Biochemist: An arginine stands out on one helix of our target, a SET domain-containing protein from an Opitutae bacterium, and we have a 67-residue minibinder modelled against it.

The target sequence is: MSTWDVTTRPSAISGQGLFATRAFYPSEIIVPYLGKVLTSRPVKSSESSATYILEIKPGLWIDGSDTENPARSANHSCEPTAELVMNETENFANLRASSHILSGDEITFDYGFSLSESLFNPCTCGKMSCAGKIIAEPLRPALRRHLRFIRRRD

The starting binder is: MDNYIRAGRPDATPAQADAVVDAIEEVSRRRAELGLGPLTDEELARLHDLIVPEPDEAPAYVRELLR

Predicted complex (target, then binder):
């Protein structure tokens, strides 16, 4: 029996995803983002991307790679159902519903990737606003402009 | 390249991101005038990473890209 009201299963977005097992209302806390707190910049691993590393604030990260992290499998979406809310004073984070989530819905959030990170990270969330790369929502217009430039060049 | 989840809080503003794209386009135009090839994805990412957090170091790298 799961401790949390979520489950991990195959996702239409990518690989595994995080899914609600009950309804959540906007602003409701879904699950924490659990992991070891790091105070030194994490070293890039040759065997994996650092997609589980959460930057709480400059100089502080949470390594969410452990399977005990209930938020571990949550995918990025360009039109997410949740947001990751950070407490920089006590160094923790929670996934919080940003819309009404029904049982069986996929729980997603905006990963907040930069332009440089987006270049290496395709997005297959399928949303109408998606630019095809994982990118922080405010930076999506700049990404679209850049992608148009690249396509003309080639 | 390290990818960090920032929870919708990117390390650059929209204006800074536009400035990066402007710079990439200008460097690319000048390379073409010099008969040089297009920038690689790694060169683009490094240029972004210099312009946003460490803009004083960007001119040296731009000069390298124009050789």
């Amino acid at each position: 029996m799961s401790t949390w009201d979520v489950t991990t299963r195959p996702s239409a977005i990518s690989g595994q995803g995080l899914f609600a097992t009950r309804a959540f209302y906007p602003s409701e806390i879904i699950v924490p983002y659990l992991g070891k707190v790091l105070t030194s910049r994490p070293v890039k691993s040759s065997e994996s991307s650092a997609t589980y590393i959460l930057e709480i604030k400059p100089g502080l990260w949470i390594d969410g790679s452990d399977t005990e992290n209930p938020a571990r499998s949550a995918n990025h979406s360009c039109e997410p159902t949740a947001e990751l809310v950070m407490n920089e004073t006590e160094n923790f984070a929670n996934l919080r519903a940003s819309s009404h989530i029904l049982s069986g819905d996929e729980i997603t959030f905006d990963y907040g990737f930069s332009l440089s990170e987006s270049l290496f990270n395709p997005c297959t969330c399928g949303k109408m606003s998606c630019a095809g790369k994982i990118i922080a929502e405010p930076l999506r217009p700049a990404l679209r402009r850049h992608l148009r430039f690249i396509r003309r060049r080639d | 390249m390290d990818n960090y989840i920032r929870a919708g809080r990117p390390d650059a503003t929209p204006a800074q991101a536009d400035a990066v794209v402007d710079a990439i386009e200008e460097v690319s135009r000048r390379r073409a005038e010099l008969g040089l090839g297009p920038l690689t994805d790694e060169e683009l990412a490094r240029l972004h990473d210099l312009i946003v957090p460490e803009p004083d170091e960007a001119p040296a790298y731009v000069r390298e890209l124009l050789r």

How do they meet?

Structural biologist: That is target Arg145, which forms salt bridges with Asp18, Asp22 and Glu25 on the binder's first helix. The binder's N-terminal loop pairs with the target backbone, and its second helix lies by target Ser116 and Phe120. All structures and outcomes here are computed, not measured. Each trial is compared with the parent sequence, the best design so far.

Biochemist: Would I24W make the binder better?

Structural biologist: Probably, yes, by a large predicted margin. On the first helix, Ile24 touches only target His146, whereas tryptophan also reaches Leu115 and Leu119. Its broad ring plausibly covers this largely hydrophobic patch more fully. I24W joins the parent sequence.

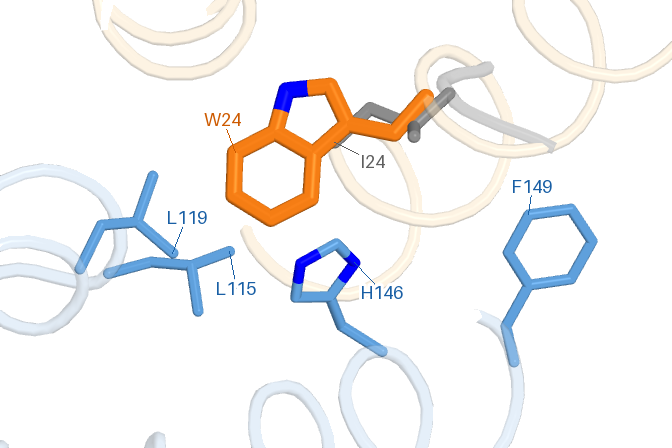
I24W with target Leu115, Leu119, His146 and Phe149, showing the old side chain in gray, the new in orange and target residues in blue. In every panel, a dashed line is a polar contact in that particular model; only those that persist from model to model count as bonds in the text.

Biochemist: Up, down or flat: how does L36K affect binding?

Structural biologist: Flat, in the prediction. Neither leucine nor lysine at this binder loop position keeps contact with the target, which may explain the indifference. The parent sequence stays.

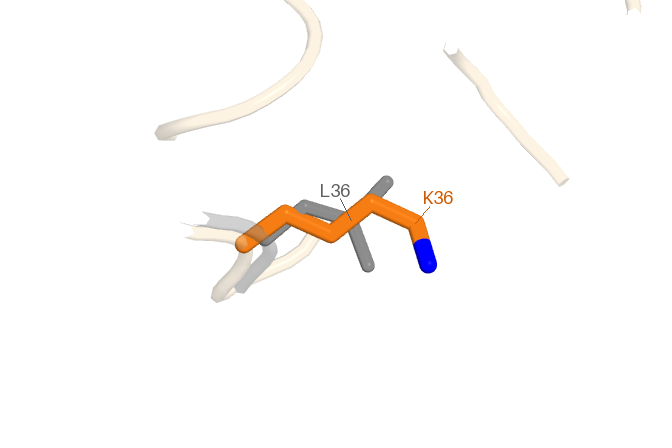
L36K, with no target residue near enough to draw.

Biochemist: What is the net effect of P10A?

Structural biologist: Essentially none is predicted. Binder Pro10, in the N-terminal loop, rests against target Ala136 and Leu139. Alanine keeps only Leu139, so the ring seems dispensable, though the mutation is not kept.

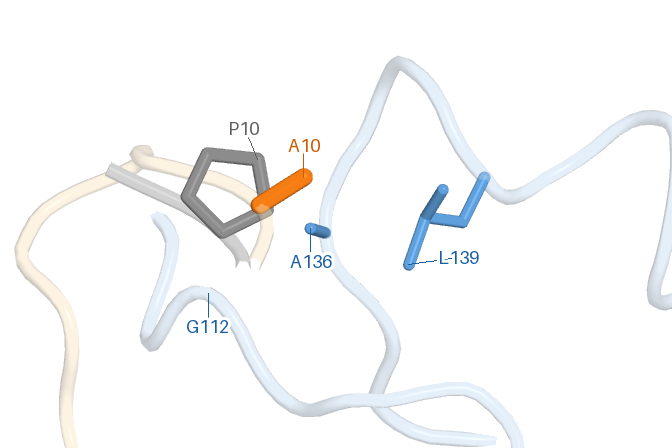
P10A beside target Gly112, Ala136 and Leu139.

Biochemist: Would D18N improve the binder?

Structural biologist: Probably not; predicted binding looks unchanged. The salt bridge from binder Asp18 to target Arg145 becomes a neutral hydrogen bond, and the backbone hydrogen bond survives. The neighboring binder acids may supply enough charge.

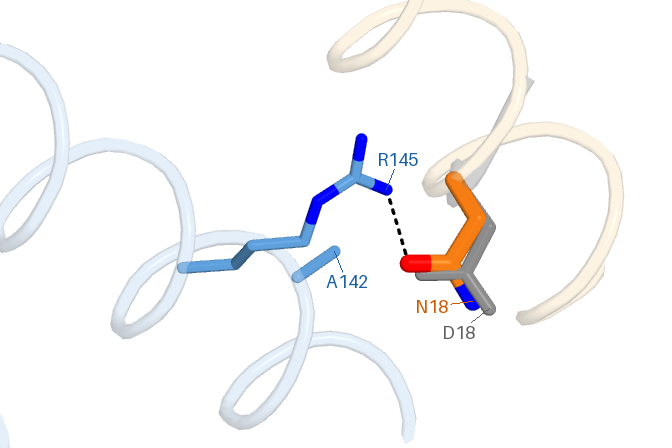
D18N near target Ala142 and Arg145.

Biochemist: Does S28D+L36K send binding up, down or neither?

Structural biologist: Neither, as modelled. Position 28, on the binder's first helix, stays against target Phe149, and aspartate adds a salt bridge to target Arg153. Binder Lys36 again finds no lasting partner. The extra bridge brings no evident benefit, and the pair is dropped.

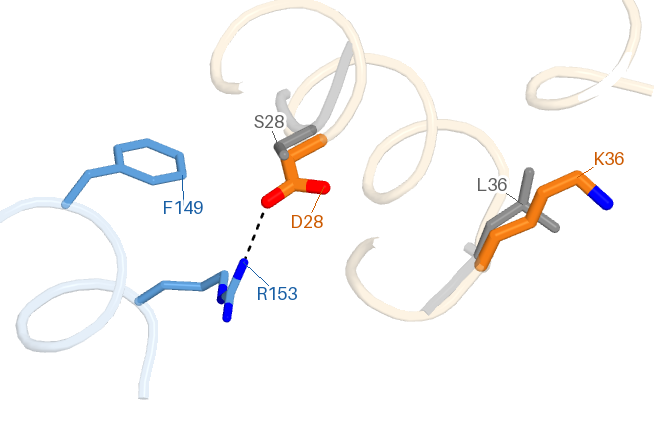
S28D+L36K, with target Phe149 and Arg153.

Biochemist: What is the net result of I5H+L44I?

Structural biologist: A large predicted loss. Binder Ile5, in the N-terminal loop, sits among target Thr51, Leu54, Phe109 and Tyr111. Histidine keeps the backbone pairing and hydrogen-bonds to the Thr51 backbone, but its polar ring may suit this greasy pocket poorly. On the second helix, either residue at 44 touches target Leu119, though binder Trp24 and Asp41 now lose that contact. Either mutation could contribute.

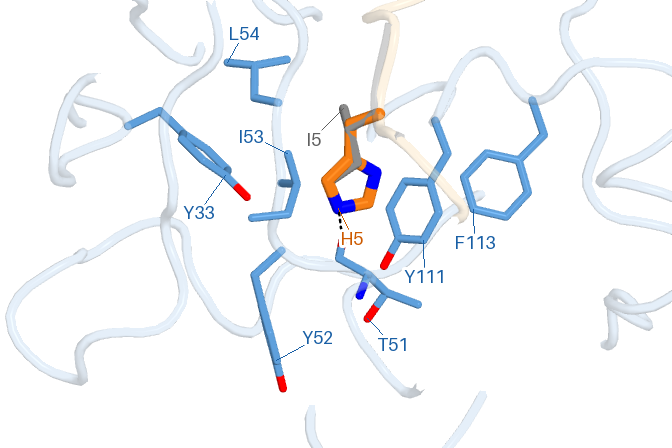
I5H among target Thr51, Tyr52, Leu54 and Tyr111.

Biochemist: Would D2N help?

Structural biologist: Probably not; the prediction is about the same. Near the binder's N-terminus, both side chains hydrogen-bond to the backbone of target Lys44, an interaction that needs no charge.

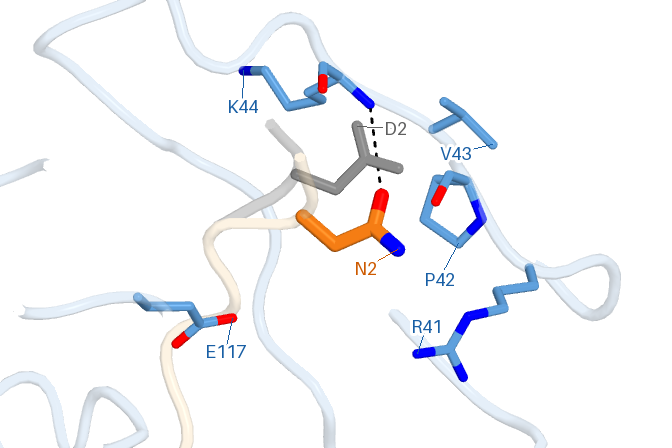
D2N near target Pro42, Val43 and Lys44.

Biochemist: Up, down or flat for S28T+E42Y?

Structural biologist: Down, by the prediction. Binder residue 28 trades target Phe149 for Arg153. On the second helix, Glu42 lies against target Phe120, which tyrosine only grazes. Loosening either aromatic contact could be the cause.

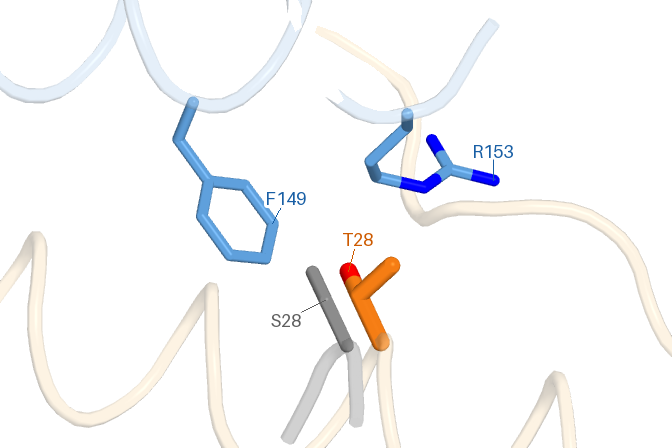
S28T beside target Phe149 and Arg153.

Biochemist: What does I5F+L44K do on balance?

Structural biologist: No net change is predicted. Binder Phe5 keeps most of the pocket contacts, giving up target Thr51 and adding Tyr33, Tyr52 and Phe113. Binder Lys44 keeps target Leu119 and hydrogen-bonds to His146. However, binder Ala7 loses its backbone bond to target Tyr111, so gains and losses may cancel.

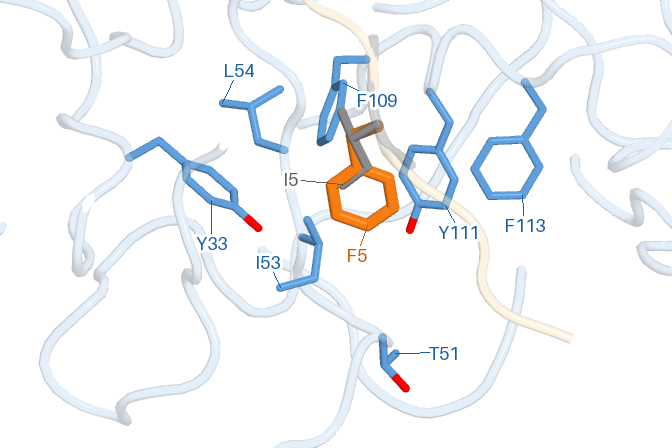
I5F among target Tyr33, Leu54, Phe109, Tyr111 and Phe113.

Biochemist: Would R6T+P38W make a better binder?

Structural biologist: Probably not; it is predicted to be far worse. Binder Arg6 forms salt bridges with target Glu55 and Glu117 and a backbone bond with Tyr111, while threonine merely brushes Glu55. In the loop between the binder's helices, Trp38 keeps proline's contact with target Arg153 and adds Phe149 and Ile150. The whole binder also shifts. Losing the arginine anchor is a plausible cause, but so is the added bulk.

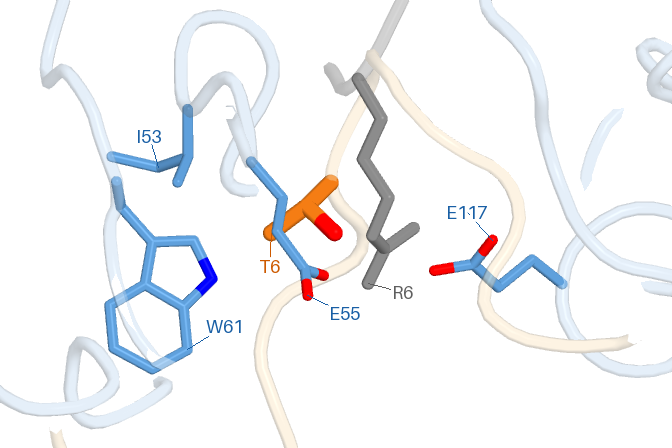
R6T near target Glu55 and Glu117, with the old binder overlaid on the new pose.

Biochemist: Is binding up, down or flat with A45D?

Structural biologist: Flat, as computed. Ala45, on the binder's second helix, touches target Phe120. Aspartate keeps that and hydrogen-bonds to target Ser116, but binder Asp49 loses its own bond to that serine, which looks like an even exchange.

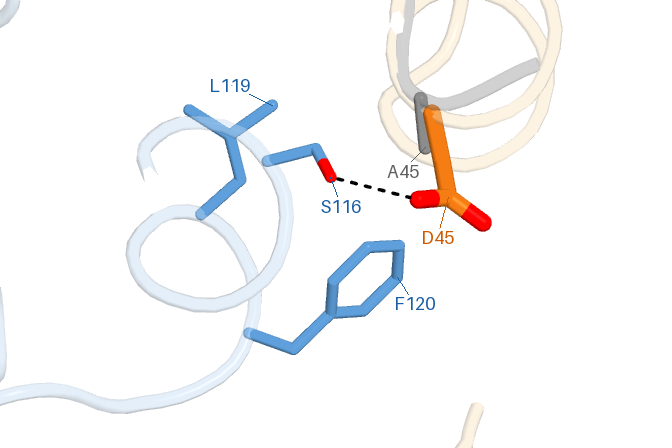
A45D with target Ser116, Leu119 and Phe120.

Biochemist: What is the net effect of D2G+V21L?

Structural biologist: A predicted loss. Glycine gives up binder Asp2's hydrogen bond to target Lys44. On the first helix, Val21 nestles against target Ala142, Arg145 and His146. Leucine also reaches target Leu115, but binder Val20 loses that contact and binder Asp18 loses its backbone bond to Arg145. A floppier terminus or a crowded helix might be responsible.

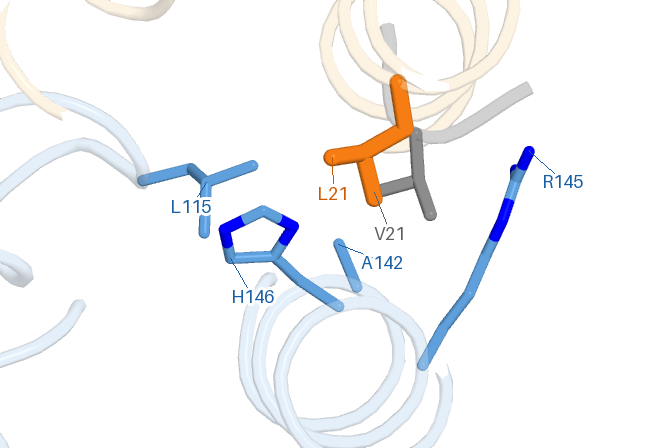
V21L among target Leu115, Ala142, Arg145 and His146.

Biochemist: Would R9Y be an improvement?

Structural biologist: Probably not; modelled binding holds level. In the binder's loop, Arg9 touches target Met86 and forms a salt bridge with Glu88. Tyrosine instead lies against target Ala136 and Pro138, perhaps making up for the lost bridge.

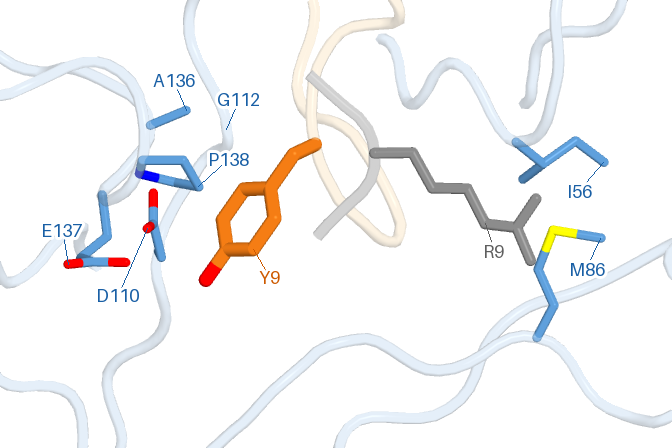
R9Y with target Met86, Ala136 and Pro138.

Biochemist: Up, down or flat for E26R+S28D?

Structural biologist: Up, in the prediction, and both mutations join the parent sequence. Binder Asp28 again keeps target Phe149 and bridges to Arg153, while position 26 on the same helix has no stable target contact before or after. Elsewhere, binder Glu54 gains a salt bridge to target Arg41. Since S28D+L36K is flat, the Arg153 bridge alone does not explain the gain. Arg26 may act indirectly, but neither mutation is tested alone.

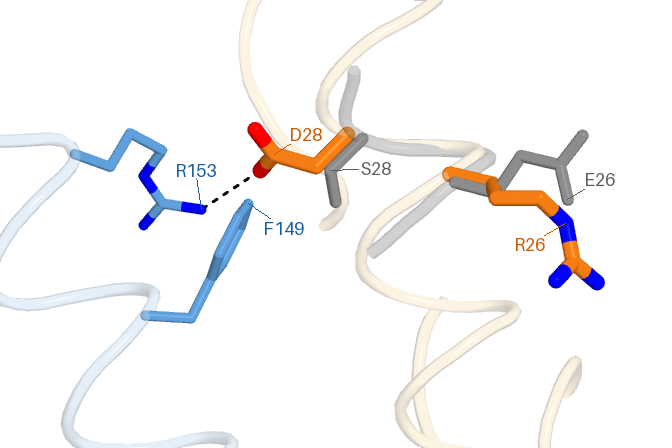
E26R+S28D, with target Phe149 and Arg153.

Biochemist: What is the overall effect of T13R?

Structural biologist: A net loss in predicted binding. Both side chains at this binder loop position only skim target Leu139. Nearby, binder Pro10 loses target Ala136 and Leu139, and binder Asp11 loses target Ser114, while other contacts form. The loop may be disturbed, but the mutated residue's own contacts offer no explanation.

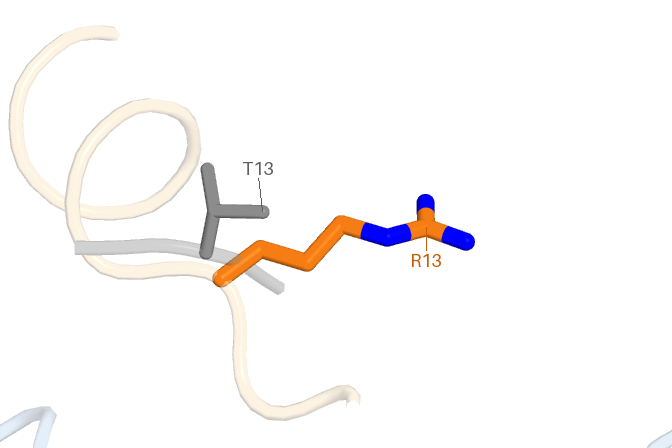
T13R, with no target residue close enough to show.

Biochemist: Would M1Y make the binder better?

Structural biologist: Probably not; it looks unchanged in the model. The binder's terminal Met1 leans on target Phe120. Tyrosine does too and adds target Glu117, to no apparent advantage.

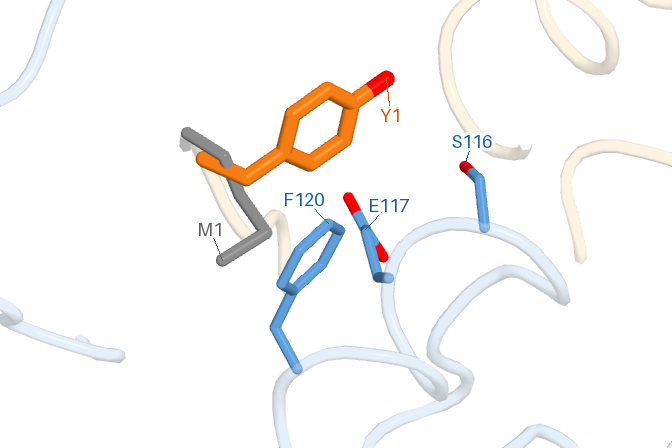
M1Y near target Ser116, Glu117 and Phe120.

Biochemist: Which design comes out best?

Structural biologist: The one carrying I24W+E26R+S28D, predicted to be far better than the start, with a confidently modelled interface.

Its sequence is: MDNYIRAGRPDATPAQADAVVDAWERVDRRRAELGLGPLTDEELARLHDLIVPEPDEAPAYVRELLR

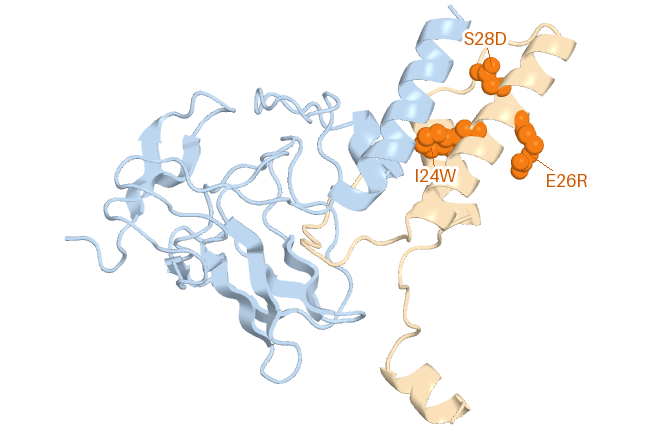
The final complex, with the target pale blue, the binder pale orange and the I24W, E26R and S28D side chains as orange spheres.

Biochemist: So what does this target want from a binder?

Structural biologist: The predictions favor a binder loop that pairs with the target backbone, with a hydrophobic residue at 5 in the pocket by target Phe109 and Tyr111, and arginine at 6 between target Glu55 and Glu117. On the first helix, the clearest preference is tryptophan at 24, covering target Leu115, Leu119 and His146. The favored design also has compact valine at 21, acids around target Arg145, and Asp28 facing target Arg153, accompanied by binder Arg26. Its second helix covers target Leu119 and Phe120.

The predictions argue against T13R and the pairs I5H+L44I, R6T+P38W, S28T+E42Y and D2G+V21L, though blame within each pair is unresolved. Binder positions 1, 2, 9, 10, 18, 36 and 45 tolerate the single mutations tried without improving, so an extra contact alone is no promise of better predicted binding.